Q: The target is a DUF2914 domain-containing protein from Nautiliaceae, possibly just one domain of it: MKKILLLCFTLITLFGYDVKEFVTCKDVQNLTPVEITDKFTTADKKVYAFAYFTNIEENSLIDFIWEKEVNGIWKLYADIQLPIFAGVRWRTYSNITIRPFFTGKWRVSIVEGNDTIDTKEFYITEANETK

The starting design is a 77-residue minibinder: GIVLVPQEMTGKFNGKEFTIRIPIRALVSSSGSEAARARTREIFRAASRELSRARARARSAEELKEEYESILRRHLQ

This is the structural model for those sequences.
């Protein structure tokens, strides 16, 4: 009985908003993700991270944190800080431009303060060799 | 550096929704600067105070939308 009550209470109060959608994709058009994937090549121009927040109870300051794994260690590449204000829905995105030496394992996270809200891993590989 | 990030927000007033599509200023940092983060927090707090006042005094969804657009453009563009 106590275990059931605790689960209900904690699930309701974790954050002042829901992350309805958080995806990596090849493009964003009209604030809608296009070609959702976690696999990119050096021939792609950009990696987009699209975020869709709902039921925003209070004004919040969030970060998109882009990191590359180097020798088993996550290295910060970019930190993009944005507000979201109380309301019904917020749709936004962040991106990085792909460069030749970006091959490897990456992640992009939504962070508020010291709390990681959500994380998406993705991979960049070399494009096929031109013959 | 500072970059404008396209956003779409939907607000609500007395059951009526309104939508704003607006570029919002974002702070981009590869190493993190406490001074830049502090300035961003100050701008965020100032905008938040004005949005709260607009919400308290608005008489329609249309009025609130206009106030929100004005406040966001002044502080976050």
């Amino acid at each position: 009985m106590k275990k059931i009550l605790l689960l209900c209470f904690t699930l309701i109060t974790l954050f002042g908003y829901d992350v309805k959608e958080f995806v990596t994709c090849k493009d964003v058009q009209n604030l809608t993700p296009v070609e959702i994937t976690d696999k990119f090549t050096t021939a792609d121009k950009k990696v987009y991270a699209f975020a869709y927040f709902t039921n925003i109870e209070e004004n919040s300051l969030i970060d998109f944190i882009w990191e590359k794994e180097v020798n088993g260690i996550w290295k910060l590449y970019a930190d993009i800080q944005l507000p979201i204000f109380a309301g019904v829905r917020w749709r936004t995105y962040s991106n990085i431009t792909i460069r030749p030496f970006f091959t490897g394992k990456w992640r992009v996270s939504i962070v508020e303060g010291n709390d990681t809200i959500d994380t998406k891993e993705f991979y960049i590989t070399e494009a096929n060799e031109t013959k | 550096g500072i970059v404008l990030v396209p956003q779409e927000m939907t607000g609500k007033f007395n059951g009526k929704e309104f939508t704003i599509r607006i570029p919002i200023r974002a702070l981009v940092s590869s190493s993190g600067s406490e001074a830049a983060r502090a300035r961003t927090r100050e701008i965020f707090r100032a905008a938040s105070r004005e949005l709260s006042r607009a919400r308290a005094r608005a008489r329609s969804a249309e009025e609130l939308k206009e106030e929100y657009e004005s406040i966001l453009r002044r502080h976050l563009q």

Where do they meet?

A: The binder's first strand forms backbone hydrogen bonds with target Val88, Arg89 and Arg91, and a binder loop does the same with target Asp79 and Gln81. The binder's helices cover a hydrophobic patch made of target Leu61, Pro83 and Phe85. All structures and binding effects here are computed, and none is measured.

Q: What happens on mutating binder glycine 11 to asparagine and isoleucine 43 to serine?

A: The design is a better predicted binder and becomes the reference for further mutations and comparisons. In the first strand, Gly11 only grazes target Val88, whereas Asn11 hydrogen bonds to the backbone of target Ala86. Position 43, in the first helix, has no stable target contact either way. The new bond plausibly outweighs the packing lost by binder Val5, Thr10 and Lys12, though neither mutation is tested alone.

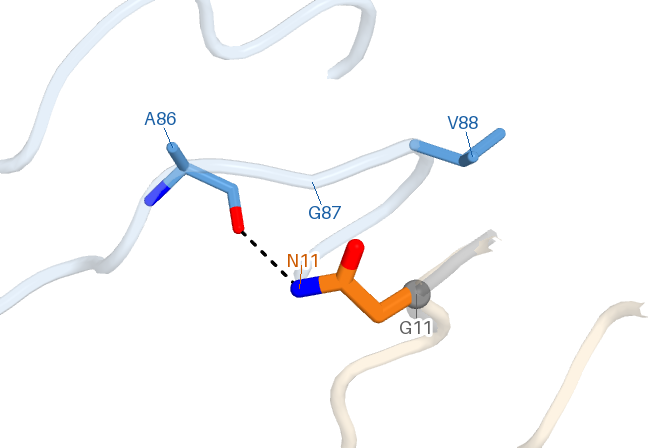
Glycine 11 to asparagine beside target Ala86, Gly87 and Val88, with the old residue gray, the new orange and the target blue. These views use one predicted model apiece and draw its polar contacts as dashes; the text counts only contacts that most of the models share.

Q: How about threonine 10 to aspartate with phenylalanine 44 to tryptophan?

A: That pair is predicted to impair binding. Asp10 keeps the strand's backbone bonds and adds salt bridges to target Arg89 and Arg91. In the first helix, however, Trp44 gives up phenylalanine's contacts with target Asn59, Ser60 and Phe85 for Gln81 and Leu82, and binder Ala47 also leaves Phe85. The larger ring may fit this patch less well.

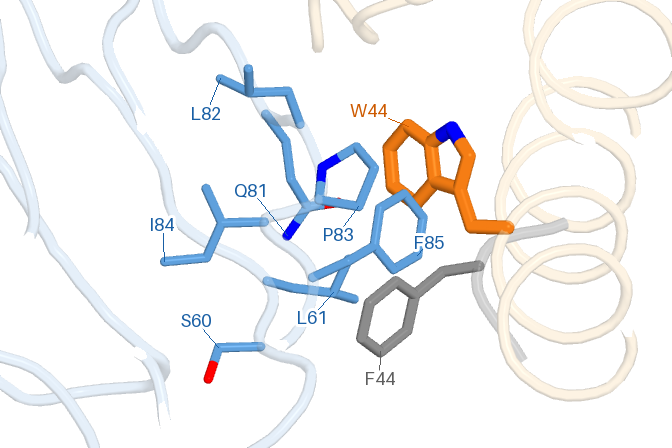
Phenylalanine 44 to tryptophan, with target Leu61, Gln81, Pro83 and Phe85.

Q: And glutamate 8 to aspartate with isoleucine 24 to lysine?

A: The modelled interaction gets weaker. Asp8 preserves the first strand's backbone bond and salt bridge to target Arg91. In the second strand, Ile24 rests against target Pro83 and Trp90, but Lys24 finds no lasting partner, and the binder loop loses its backbone bonds to target Asp79 and Gln81. A charge probably suits that nonpolar surface poorly.

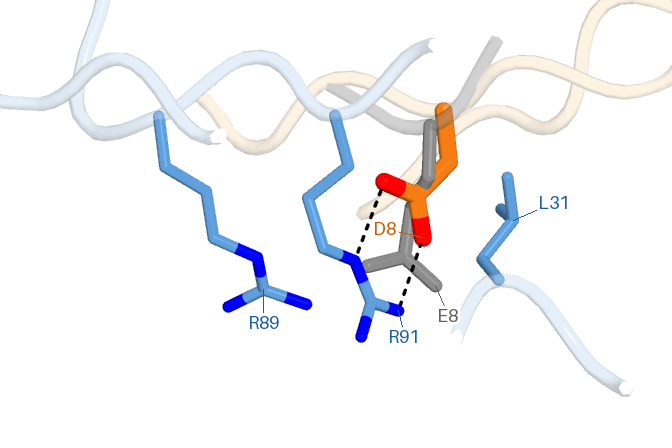
Glutamate 8 to aspartate near target Leu31, Arg89 and Arg91.

Q: What if glutamate 17 and arginine 21 both go to glutamine?

A: This design ranks far worse. In the reference, these second-strand residues supply a salt bridge to target Arg89 and a hydrogen bond to target Asn30, respectively. The variant cannot be placed reliably on the target, so its contacts offer no explanation.

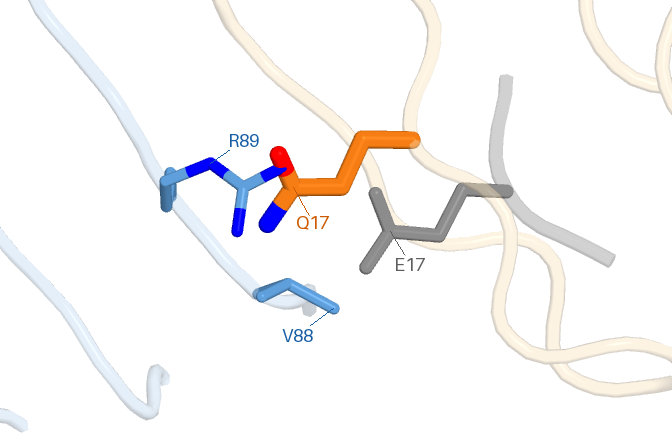
Glutamate 17 to glutamine, overlaid on the reference pose beside target Val88 and Arg89.

Q: At the same positions, what about glutamate 17 to tyrosine and arginine 21 to asparagine?

A: Predicted binding is about unchanged, so the reference stays. Tyr17 trades the salt bridge for packing against target Val88, while Asn21 loses the bond to target Asn30 and only brushes Leu31. Neither original contact appears indispensable, perhaps because the aromatic ring compensates.

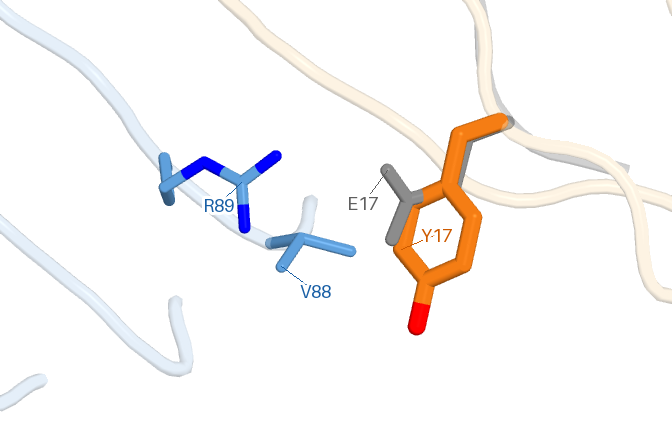
Glutamate 17 to tyrosine next to target Val88 and Arg89.

Q: How do threonine 10 to isoleucine and lysine 12 to histidine fare?

A: They make a much poorer predicted binder. Ile10 retains the backbone bonds to target Val88 and Arg89, and His12 settles against Val88, which lysine scarcely reaches. These contacts do not explain the drop, although losing threonine's hydroxyl beside a charged target residue might matter.

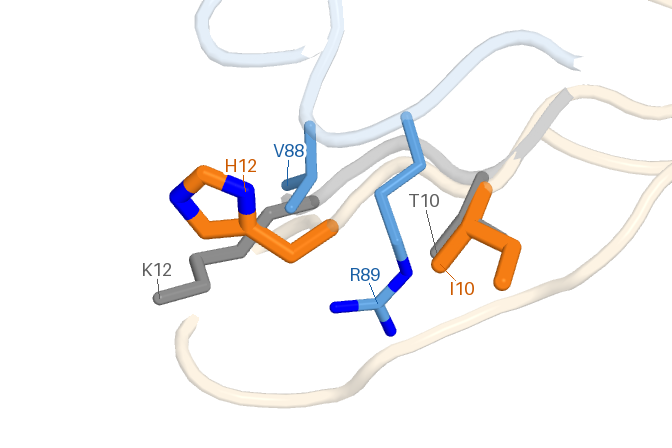
Threonine 10 to isoleucine and lysine 12 to histidine, with target Val88 and Arg89.

Q: What comes of methionine 9 to phenylalanine plus serine 48 to asparagine?

A: The design ranks worse. In the first strand, Phe9 keeps methionine's contact with target Trp90 and also reaches Phe85. In the first helix, Asn48 hydrogen bonds to target Asn59 as serine does, and adds packing there. Binder Ala47 loses its contact with target Phe85, so the extra bulk may disturb how the helix sits.

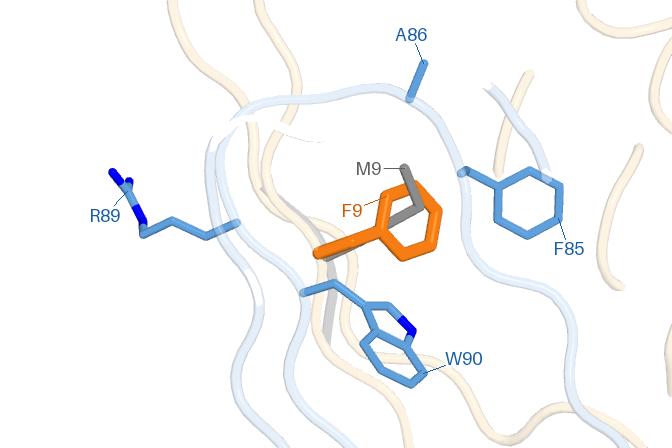
Methionine 9 to phenylalanine near target Phe85 and Trp90.

Q: Suppose the mutations are arginine 21 to lysine and arginine 37 to tyrosine?

A: The modelled interaction is about as strong as before, and neither is kept. Lys21 drops the hydrogen bond to target Asn30. In the first helix, Arg37 forms salt bridges with target Asp63 and Asp79, whereas Tyr37 hydrogen bonds to Asp79 and lies against it and Gln81. That may be a roughly even exchange.

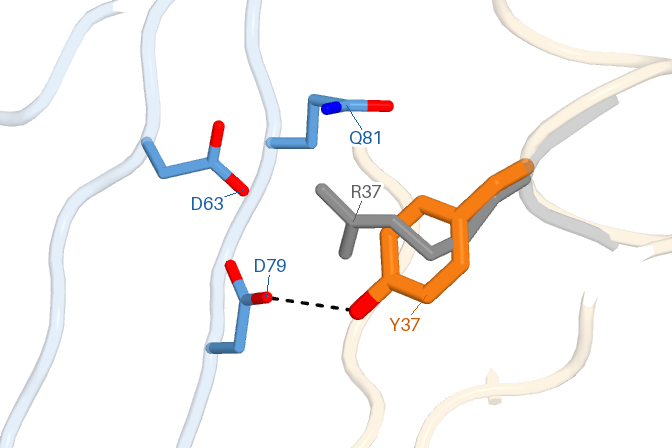
Arginine 37 to tyrosine among target Asp63, Asp79 and Gln81.

Q: What about proline 6 to serine with threonine 10 to tyrosine?

A: These are predicted to impair binding greatly. Ser6 still touches target Tyr93, and Tyr10 keeps the backbone bonds to target Val88 and Arg89. Elsewhere some packing is gained, while binder Ala26 loses target Leu82. The contacts give no clear cause, but proline's rigidity or threonine's compact, strand-favoring shape may help organize the first strand.

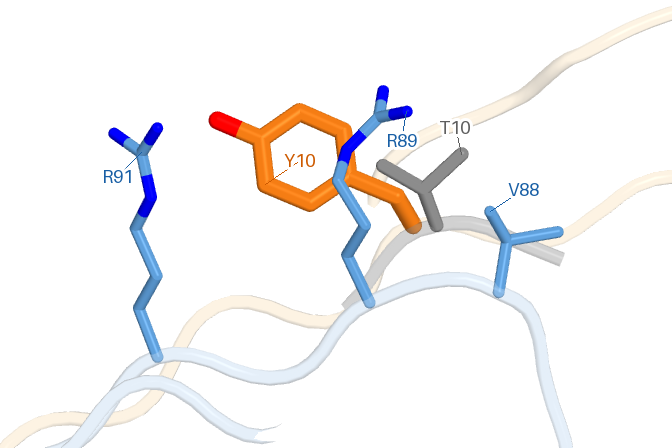
Threonine 10 to tyrosine alongside target Val88, Arg89 and Arg91.

Q: In the binder loop, what do leucine 27 to arginine and serine 30 to arginine do?

A: The design ranks about level with the reference and does not replace it. Arg27 loses leucine's backbone bond to target Gln81. Arg30 packs against target Tyr77, which serine hardly meets, and bonds to its backbone. One loop attachment seems to substitute for another.

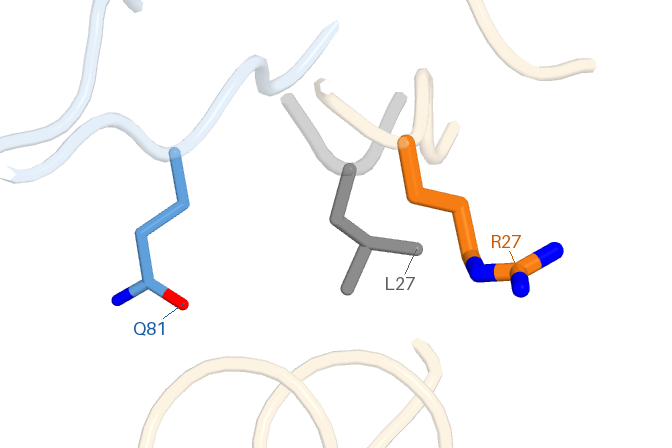
Leucine 27 to arginine beside target Gln81.

Q: And glutamate 17 to aspartate together with serine 48 to alanine?

A: This is a poorer predicted binder. Asp17 still forms the salt bridge with target Arg89, but Ala48 has no hydroxyl to bond with target Asn59. That loss is a plausible cause, although the shorter acid could contribute.

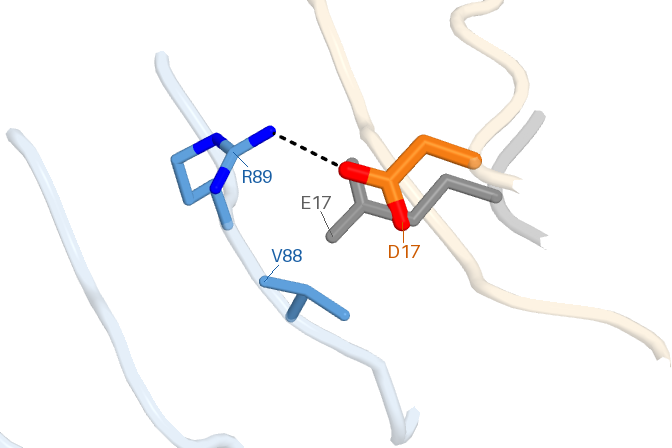
Glutamate 17 to aspartate, with target Val88 and Arg89.

Q: What follows from arginine 21 to leucine and leucine 27 to isoleucine?

A: The modelled interaction gets much weaker. Leu21 cannot keep the hydrogen bond to target Asn30, and the backbone bond at position 27 moves from target Gln81 to Asp79. The binder shifts, and its Glu8 and Thr10 lose their backbone bonds to target Arg91, Val88 and Arg89. The broken strand pairing probably matters most, though either mutation could trigger it.

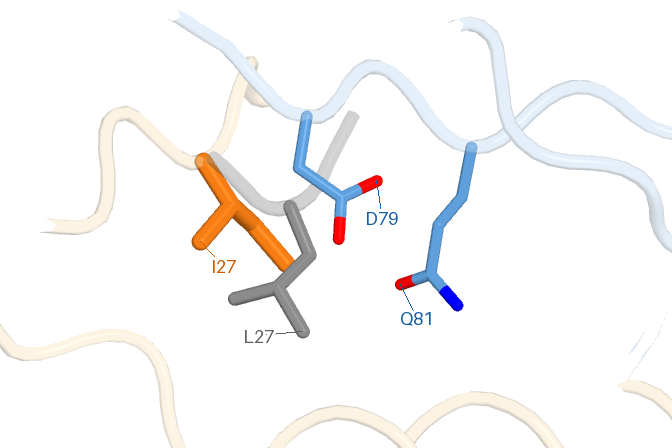
Leucine 27 to isoleucine near target Asp79 and Gln81, with the reference binder overlaid on the new pose.

Q: How about threonine 40 to arginine and glutamate 66 to arginine?

A: Together they are predicted to improve binding, and this design becomes the reference. In the first helix, Thr40 only skims target Leu61 and Gln81, while Arg40 lies against Leu61 and hydrogen bonds to the Gln81 backbone. Binder Val5 also regains target Leu82. Arginine's long stem and polar tip appear to suit this spot. Position 66, in the second helix, makes no stable target contact, but its charge reversal could still contribute.

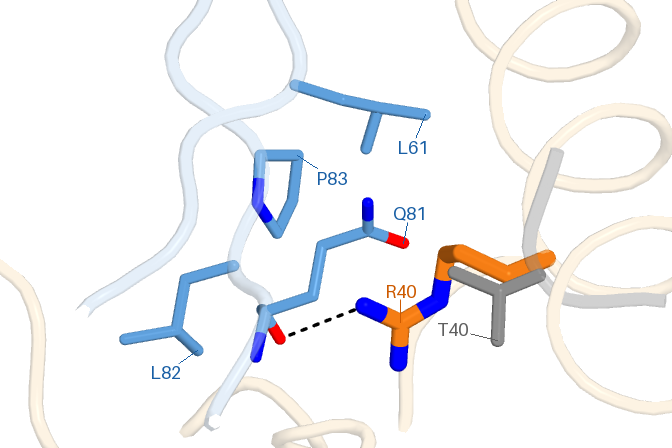
Threonine 40 to arginine, with target Leu61, Gln81, Leu82 and Pro83.

Q: What do glutamine 7 to alanine and leucine 72 to phenylalanine change?

A: Predicted binding stays much the same, and the reference stands. Ala7, in the first strand, still touches target Trp90 but loses the hydrogen bond to it and the contact with Thr92. In the second helix, Phe72 keeps target Phe85 and adds Trp90, possibly offsetting those losses.

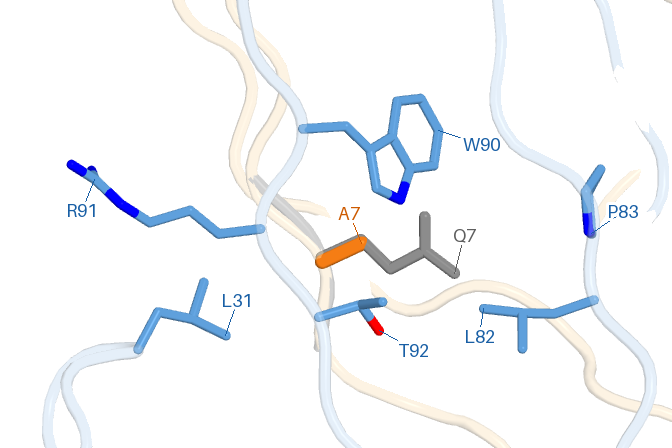
Glutamine 7 to alanine near target Trp90, Arg91 and Thr92.

Q: And glutamate 17 to glycine with alanine 47 to glutamate?

A: The result ranks far worse. Gly17 forfeits the salt bridge to target Arg89, and Glu47 loses alanine's packing on target Phe85. The binder moves, its Pro6 leaving target Tyr93 and its Gln7 losing the bond to target Trp90. Glycine may loosen the second strand, and a carboxylate is probably ill suited to the hydrophobic patch.

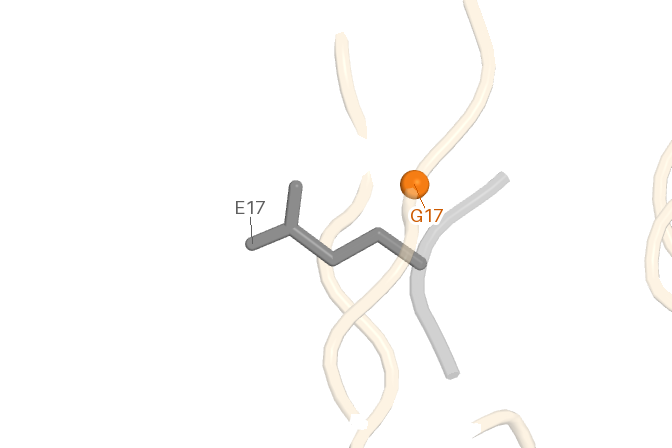
Glutamate 17 to glycine, with the reference binder overlaid on the new pose and no target residue near enough to draw.

Q: What if phenylalanine 44 to leucine accompanies serine 48 to alanine?

A: That makes a far poorer predicted binder. Phe44 spans target Asn59, Ser60, Leu61, Pro83 and Phe85, but Leu44 reaches only Leu61. Ala48 again loses the bond to target Asn59. The earlier design containing Ala48 suffers less, which suggests that the missing ring matters, though the other mutations differ too.

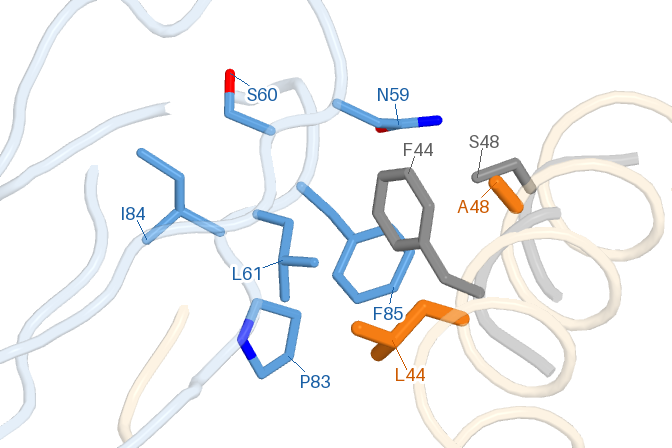
Phenylalanine 44 to leucine and serine 48 to alanine, with target Asn59, Leu61, Pro83 and Phe85.

Q: How do glutamine 7 to tyrosine and isoleucine 24 to leucine fare?

A: The modelled interaction weakens. Tyr7 still rests on target Trp90, but its hydrogen bond moves to the Pro83 backbone and it loses Thr92. Leu24 keeps target Leu82 while giving up Pro83. Binder Arg21 and Arg40 also lose target Asn30 and Leu61, respectively, so accommodating the new side chains may cost contacts elsewhere.

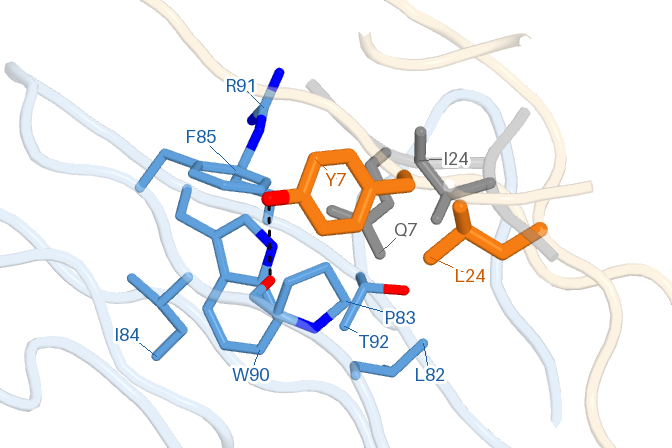
Glutamine 7 to tyrosine and isoleucine 24 to leucine around target Leu82, Pro83, Trp90 and Thr92.

Q: Which design is best overall?

A: The best predicted binder carries glycine 11 to asparagine, threonine 40 to arginine, isoleucine 43 to serine and glutamate 66 to arginine. It ranks better than the start, and its interface is confidently predicted. Its sequence is: GIVLVPQEMTNKFNGKEFTIRIPIRALVSSSGSEAARARRRESFRAASRELSRARARARSAEELKREYESILRRHLQ

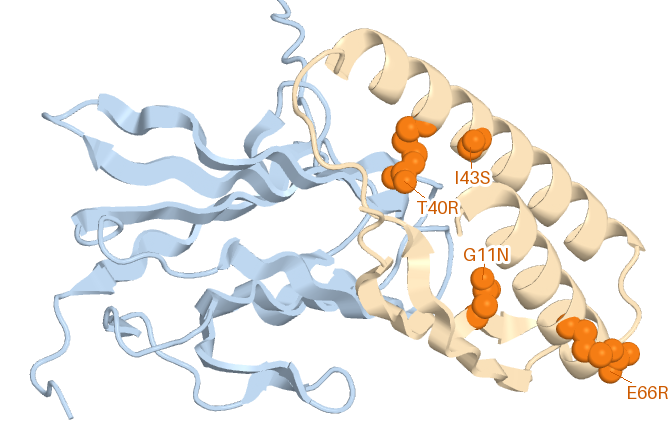
The whole complex, with the target pale blue, the binder pale orange and the mutated side chains as orange spheres.

Q: What does this target want from a binder?

A: The predictions favor a strand whose positions 8 and 10 pair with the backbone of target Val88, Arg89 and Arg91, with an asparagine at 11 reaching target Ala86. Over the hydrophobic patch they favor phenylalanine at binder position 44, a small alanine at 47 and isoleucine at 24. Around it, they favor a long hydrogen bond donor at 40 for target Gln81 and a serine at 48 for target Asn59. Binder positions 30, 37 and 72 look more tolerant.

Because the mutations come in pairs, each preference is an inference. With that caution, the predictions argue against replacing binder Thr10, resizing Phe44, putting charge at 24 or 47, or disrupting the strand pairing. Added contacts alone do not ensure a stronger modelled interaction.